# Shaping a minibinder against the endoribonuclease YbeY

YbeY is a bacterial endoribonuclease involved in the maturation of ribosomal RNA. The site considered here combined a largely hydrophobic helix face, an exposed strand, an acidic loop and a histidine-rich region. All structures and binding outcomes came from computation, and none was tested at the bench.

Target sequence: MKIELENNSHVKCNEKGIQSVAEFALNKLGIHPDSELAIRLVTEEEISELHVKWMNLPGPTDVLSFPMDEMKPNSASNGPGIIGDIVLCPAFAEKNGKQSLEKELELLTVHGVLHLLGYDHQEILDEEIMFKLQEDFLNQWRMKV

Starting binder, 77 residues: MRRERLILRALRRYVDERFGDDFDPDIMLEIFERKIRRWVEKYGDSGEAFPFRIYDRRGNRVVYVFDSDRDRIYLRR

Structure prediction before any mutation:
Amino acid sequence: MKIELENNSHVKCNEKGIQSVAEFALNKLGIHPDSELAIRLVTEEEISELHVKWMNLPGPTDVLSFPMDEMKPNSASNGPGIIGDIVLCPAFAEKNGKQSLEKELELLTVHGVLHLLGYDHQEILDEEIMFKLQEDFLNQWRMKV
Amino acid sequence: MRRERLILRALRRYVDERFGDDFDPDIMLEIFERKIRRWVEKYGDSGEAFPFRIYDRRGNRVVYVFDSDRDRIYLRR
């Protein structure tokens, strides 16, 4: 995977860990290994502006996800693609999360990856599927690192 | 590409009308322009819809769509 990360949040993070868990999740989801992902770490002010301006929803969030090619799970035979962008806010993740910042960013990264591949959690059944994958990927990845 | 330029103009019109002429470009505008260029590259003039989806932590979703009949971008809820 080509995973680009830019940290403009002014918060020190385990950036290699974020890239690693994203790559792990993408591989487990059967995405072509030459596919591209962009991860952007931003301030609370920046993510709040995006959330308000473009989604008409109040306040900050800890993650926003922007699909590009709308790739599907198990699509490696279709070749590489541009998966999309994940925008993370470490400052809000630290305030809002119930675990260490490092573990919270790992969770949010996997969450964003699943959204980029078309998973959502608006219905109860879809929620169960998405959150189970999320939990399984985090447990598996953390056992290997 | 002619269709790319048309959709990029529609995006600029949406931004001007919604946020004003003095809107400072943000990372969302950059991503949206990349989405437009990528979509046209992949599908060209095939007539496929242009959906640009945004998700937040709670699974809230919005979809931006290009309306080719009106040459406009609009937000679908």
């Amino acid at each position: 995977m080509k995973i680009e990360l830019e940290n403009n949040s002014h918060v020190k993070c385990n950036e290699k860990g974020i890239q690693s868990v994203a790559e792990f999740a993408l591989n487990k989801l059967g995405i072509h290994p030459d596919s591209e992902l962009a991860i952007r770490l931003v301030t609370e002010e920046e993510i709040s502006e995006l959330h308000v301006k473009w989604m008409n929803l109040p306040g900050p969030t800890d993650v926003l996800s922007f699909p590009m090619d709308e790739m599907k799970p198990n699509s490696a035979s279709n070749g590489p693609g541009i998966i999309g962008d994940i925008v993370l806010c470490p400052a809000f993740a630290e305030k809002n999360g119930k675990q260490s910042l490092e573990k919270e960013l790992e969770l949010l990264t996997v969450h964003g990856v699943l959204h980029l591949l078309g998973y959502d959690h608006q219905e109860i059944l879809d929620e169960e599927i998405m959150f189970k994958l999320q939990e399984d990927f985090l447990n598996q990845w953390r056992m290997k690192v | 590409m002619r269709r790319e330029r048309l959709i990029l103009r529609a995006l600029r019109r949406y931004v001007d009308e919604r946020f004003g002429d003095d809107f400072d470009p943000d990372i969302m505008l950059e991503i949206f322009e990349r989405k437009i260029r990528r979509w046209v590259e992949k599908y060209g003039d095939s007539g496929e819809a242009f959906p640009f989806r945004i998700y937040d932590r709670r699974g809230n979703r919005v979809v931006y769509v290009f309306d080719s009949d009106r040459d406009r971008i609009y937000l679908r809820r």

Initially, the binder's second helix lay across target L50, W54 and F66, its first strand paired with target S65, and the following loop reached toward target H111. Each mutant was compared with the reference, the best design up to that point. Replacements always refer to the binder.

## 1. I27L/M28V

Adding I27L/M28V to the binder was predicted to tighten binding. In the second helix, L27 kept isoleucine's contacts with target L50 and V87 and also reached R40. V28 covered target L50, W54 and F66, as methionine had, while binder L29 gained contact with W54. A compact side chain at 28 may have let the helix settle, although neither replacement was tested alone. This mutant became the reference.

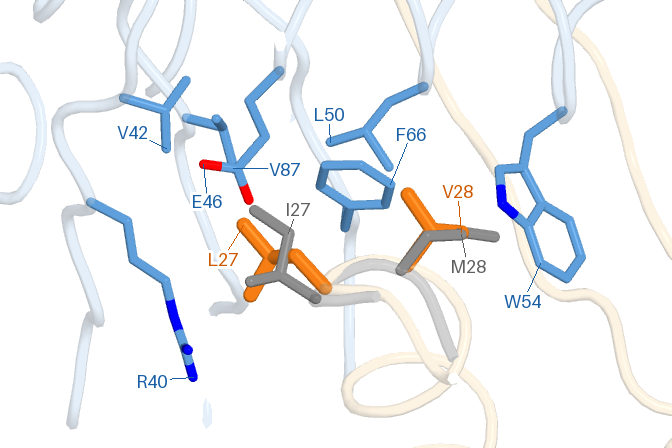
I27L/M28V near target R40, L50, W54, F66 and V87, with old side chains in gray, new ones in orange and target residues in blue. In every panel, a dashed line is a polar contact in that particular model; a bond that most other predictions lack is treated as absent in the text.

## 2. V28W/R61I

In silico, the affinity of V28W/R61I fell far below that of the reference. Tryptophan at 28 lost target F66, and binder D26 lost target L50 and W54, while the first helix gained contacts with W54. The bulky ring probably disturbed the fit. In the second strand, I61 rested against target Q122, which arginine had only grazed.

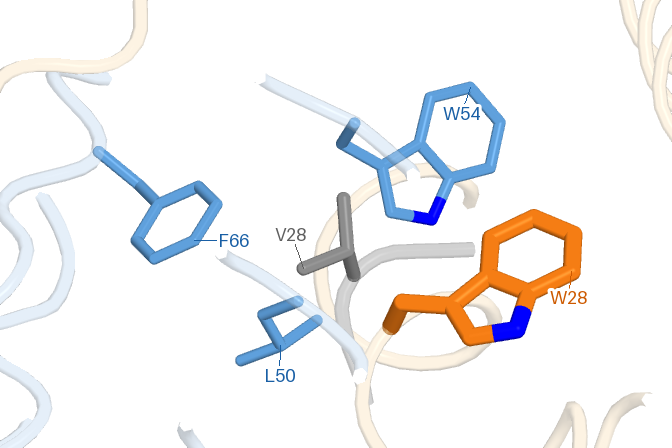
V28W beside target L50, W54 and F66.

## 3. L29Q/G59A

With L29Q/G59A, predicted binding was essentially unaffected, and the reference stayed. Glutamine at 29 still lay against target W54. In the second strand, A59 lost glycine's backbone hydrogen bonds to target H121 and Q122, and binder R57 lost its pairing with target V63. These bonds appeared dispensable, unless a new contact between binder V15 and target W54 compensated.

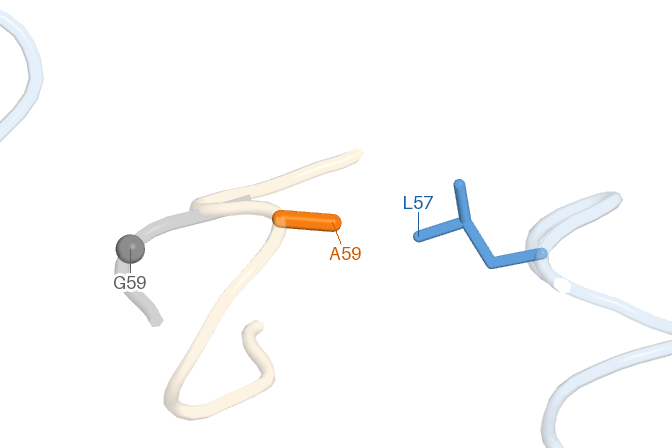
G59A near target L57, with the old binder laid onto the new pose.

## 4. V28M/E30D

V28M/E30D was computed to be a worse binder than the reference. The restored methionine touched target W54 and F66 but missed L50, and binder L29 lost W54. One helix position further on from L29, D30 preserved glutamate's salt bridge with target R40. The contacts thus pointed toward position 28, though the shorter acid may have contributed.

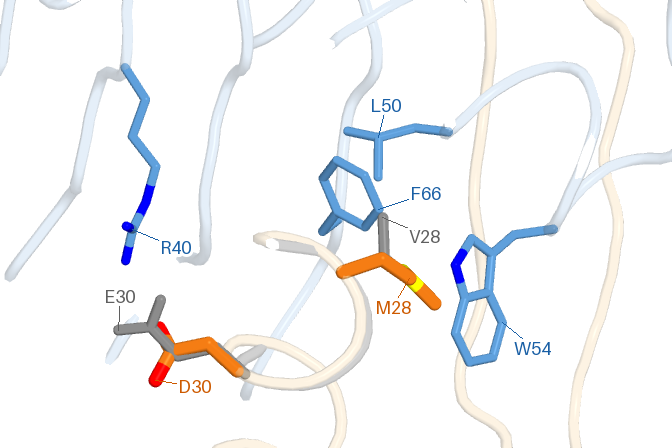
V28M/E30D with target R40, L50, W54 and F66.

## 5. F23M/I31Y/I54V

The binder was altered by F23M/I31Y/I54V, and its modelled grip loosened greatly. Loop residue M23 still met target K53, and strand residue V54 still met target M55 and F66. In the helix, Y31 kept target F66 but traded D85 for P67 and M68, hydrogen bonding to the P67 backbone. Binder F52 lost F66, suggesting that packing around this ring had been upset.

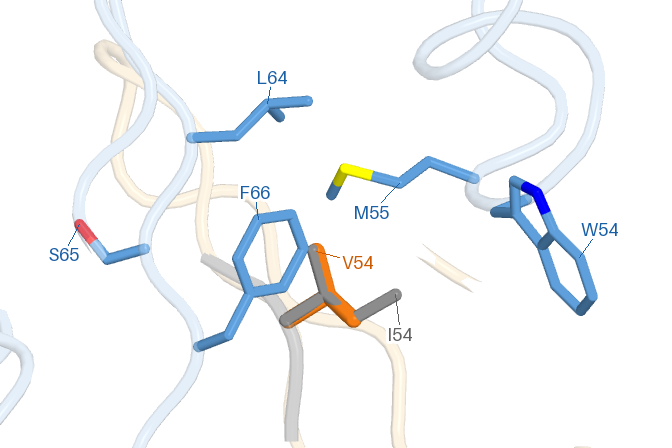
I54V among target W54, M55, L64, S65 and F66.

## 6. R18H/L27I

When R18H/L27I was introduced, predicted binding was left about the same, and the reference was retained. In the first helix, H18 lost arginine's hydrogen bond to target N56. I27 gave up target R40 but held L50 and V87. Either branched hydrophobe seemed acceptable at 27, hinting that valine at 28 had mattered more in the first mutant.

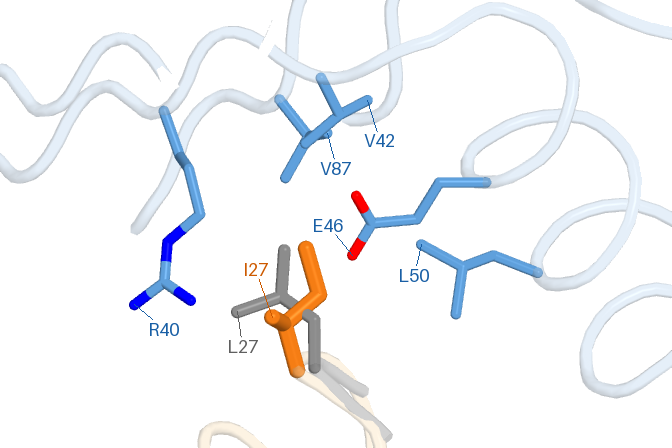
L27I near target R40, E46, L50 and V87.

## 7. F23Y/R38E/K42M

Adding F23Y/R38E/K42M was expected to make binding much weaker. Y23 kept the contact with target K53. In the second helix, E38 lost arginine's salt bridge to target D69 and its contact with M68, retaining only I82. M42 lay against D69, which lysine had hardly reached, and binder K35 lost its bridge to target E70. Removing positive charge and placing an acid beside this acidic loop was the likely cost.

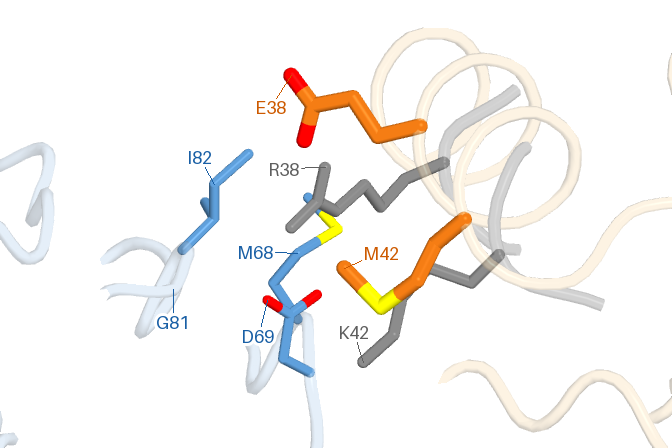
R38E/K42M facing target M68, D69, G81 and I82.

## 8. L27T/R58V/Y64L

The computed affinity of L27T/R58V/Y64L declined sharply. T27 hydrogen bonded to target E46 but gave up leucine's packing on R40, L50 and V87. In the second strand, L64 still touched target W54 but lacked the hydroxyl that had bonded to its backbone. Loop residue V58 gained a backbone bond to target H121. The new polar contacts apparently could not repay these losses, which included binder D26's hold on target L50 and W54.

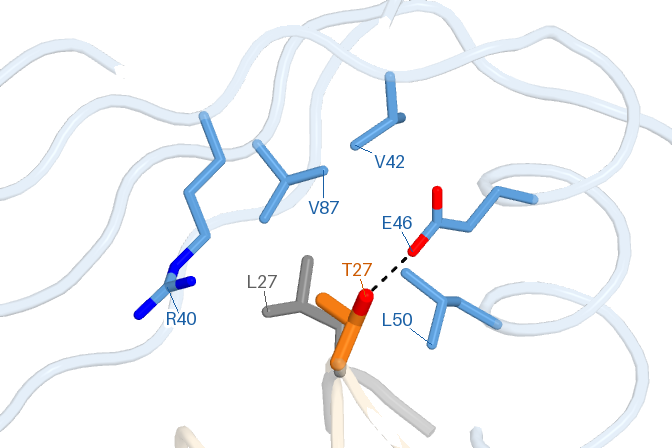
L27T near target R40, E46, L50 and V87.

## 9. F19I/D56V

For F19I/D56V, predicted binding suffered severely, and no reliable complex emerged. F19 in the first helix had covered target K53 and W54, while D56 in the first strand had hydrogen bonded to target H51 and touched M55. Isoleucine offers no aromatic face and valine no side-chain hydrogen bond, so either loss could have been responsible.

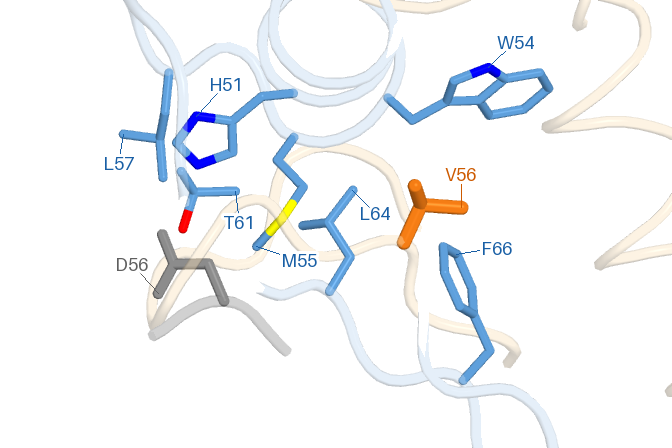
D56V near target H51, W54 and M55, with the mutant laid onto the earlier design's pose.

## 10. K35R/V62R

K35R/V62R was modelled as a far worse binder than the reference. In the helix, R35 reproduced lysine's contacts with target M68 and E70. In the second strand, R62 kept valine's packing on target M55 and added a bond to its backbone. Binder L29 lost target W54 and R57 lost its pairing with target V63, but the contacts did not readily explain so large a drop.

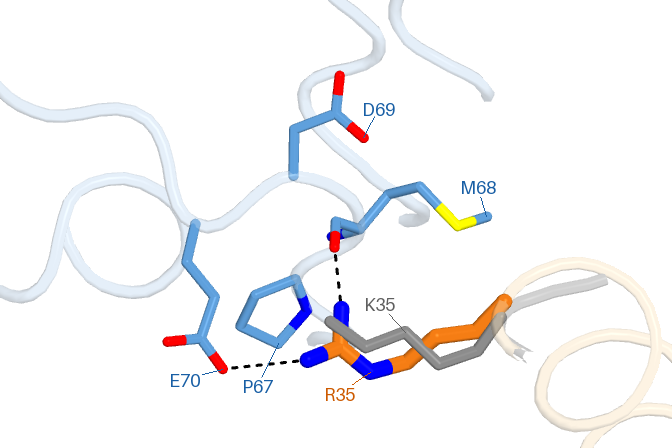
K35R beside target P67, M68, D69 and E70.

## 11. V28I/F52K/Y64N

The replacements V28I/F52K/Y64N greatly loosened the predicted grip, leaving the binder's placement uncertain. V28 had packed on target L50, W54 and F66, F52 on F66, and Y64 on W54. Exchanging both aromatic strand residues for polar ones plausibly stripped cover from this hydrophobic patch, and may also have destabilized the binder.

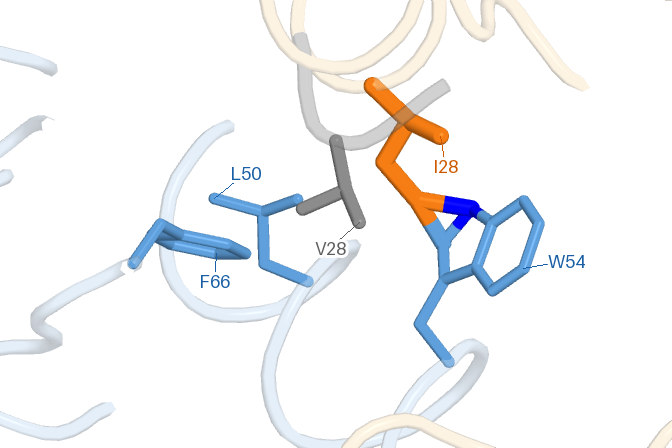
V28I with target L50, W54 and F66.

## 12. R18N/V28I

When R18N/V28I was introduced, computed binding was greatly weakened. N18 lost the bond to target N56, a loss tolerated in mutant 6. I28 kept valine's partners, but binder D26 lost target L50 and W54, and L29 lost W54, as the first helix gained contacts there. The resemblance to mutant 2 suggested that even one extra carbon at 28 could disturb the fit, although asparagine's role was not excluded.

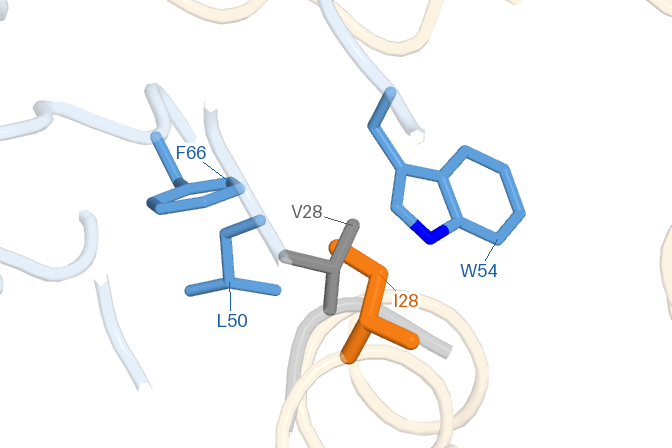
V28I against target L50, W54 and F66.

## 13. V28I/I54K/Y55W

Adding V28I/I54K/Y55W was predicted to weaken binding drastically, and no dependable pose was found. Besides enlarging position 28, it changed the first strand, where I54 had packed on target M55 and F66, and Y55 had paired with target S65 and touched P67 and H115. A charged lysine seemed ill suited to the hydrophobic surface, but the effects could not be separated.

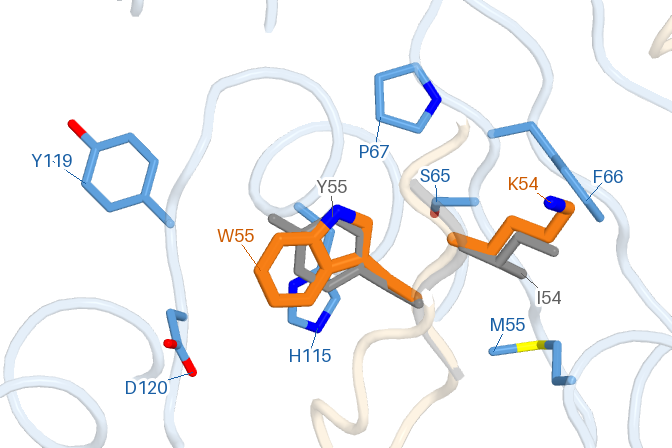
I54K/Y55W near target M55, S65, F66, P67 and H115.

## 14. D56P/N60F/Y64W

In silico, affinity dropped steeply with D56P/N60F/Y64W. P56 kept target M55 but lost the hydrogen bond to H51. F60 touched target Q122 in place of L57, and W64 stayed on target W54 without tyrosine's bond to its backbone. Binder G59 also lost target H121 and Q122. Proline may have distorted the hairpin as well as removing a polar anchor.

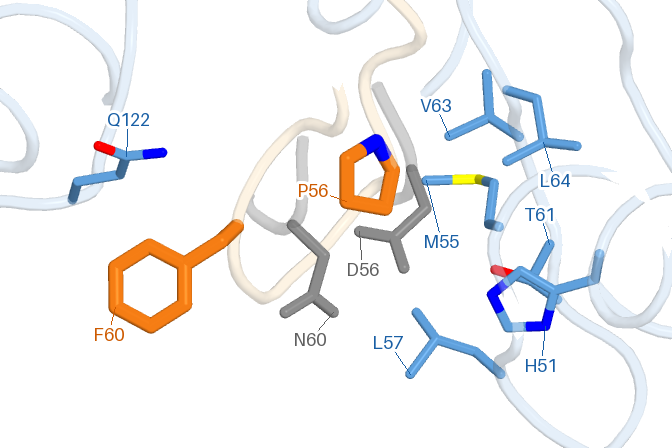
D56P/N60F near target H51, M55, L57 and Q122.

## 15. L27E/R34F

Predicted binding suffered heavily with L27E/R34F, which yielded no trustworthy complex. In the second helix, L27 had packed on target R40, L50 and V87, while R34 had touched target M68 and formed a salt bridge with D85 despite the nearby positive R40. Putting charge on a hydrophobic surface and removing it opposite an acid were both plausible causes.

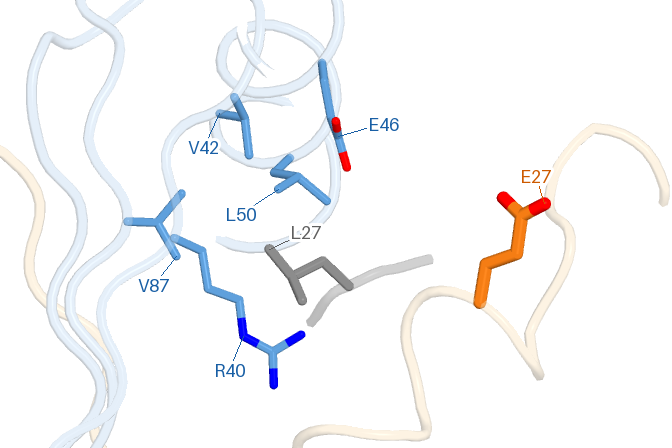
L27E near target R40, L50 and V87, with the mutant laid onto the earlier design's pose.

## 16. F32L/R38Y/Y55N

F32L/R38Y/Y55N was expected to be a much poorer binder than the reference. L32 scarcely reached target W54, on which phenylalanine had packed. Y38 kept target M68 and I82 but exchanged the D69 salt bridge for a hydrogen bond. N55 retained the strand pairing and target H115 and added a bond to S65, but lost P67. Reduced aromatic packing and the lost charge probably outweighed the new bonds.

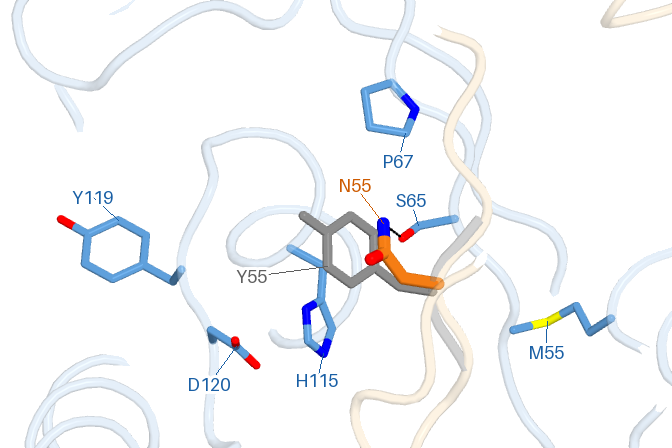
Y55N near target S65, P67 and H115.

## 17. P51R/R53I/R58D

The binder was altered by P51R/R53I/R58D, and its predicted grip tightened. In the first strand, R51 packed against target E70 and formed a salt bridge where proline had made only glancing contact. I53 gave up arginine's bridge to E70 but kept target P67, a suitable partner for a hydrophobe. D58, like arginine, hardly touched target H121, while binder R57 gained a backbone bond to target T61. No single replacement could be credited, and all were carried forward.

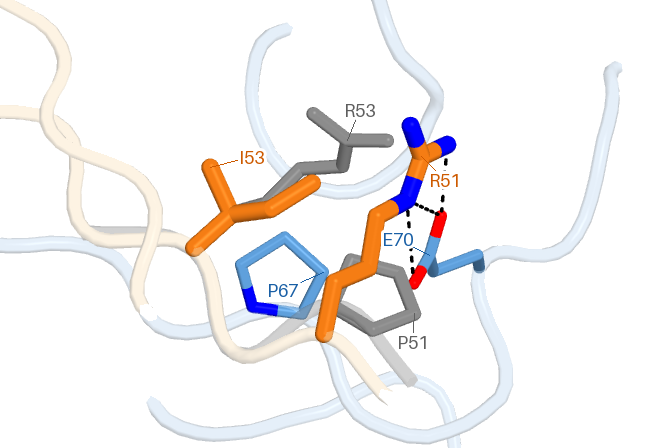
P51R/R53I beside target P67 and E70.

## The resulting design and what the site favored

The best design, I27L/M28V/P51R/R53I/R58D, had a confidently modelled interface and was predicted to bind far better than the starting binder.

Final sequence: MRRERLILRALRRYVDERFGDDFDPDLVLEIFERKIRRWVEKYGDSGEAFRFIIYDRDGNRVVYVFDSDRDRIYLRR

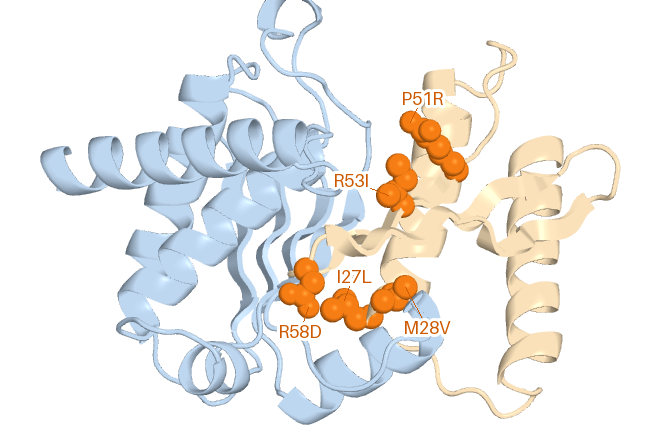
The whole final complex, with the target in pale blue, the binder in pale orange and side chains that differ from the start as orange spheres.

Because replacements came in groups, preferences at single positions remained inferences. The predictions favored close hydrophobic cover of target L50, W54, M55 and F66: leucine or isoleucine at binder position 27, compact valine at 28, isoleucine at 31 and 54, and aromatic rings at 19, 32, 52 and 64.

They also favored positive side chains at binder positions 34, 35, 38 and 51, facing target D85, D69 and E70. Along the strand, the best design kept binder Y55 paired with target S65, D56 bonded to target H51, and R57 bridged to target D62. Binder positions 29 and 59 appeared more forgiving.

The changes to avoid, by these predictions, were extra bulk at 28, polar residues at 27 or 54, loss of arginine at 38 or aspartate at 56, and hydrogen bonds gained at the expense of hydrophobic packing.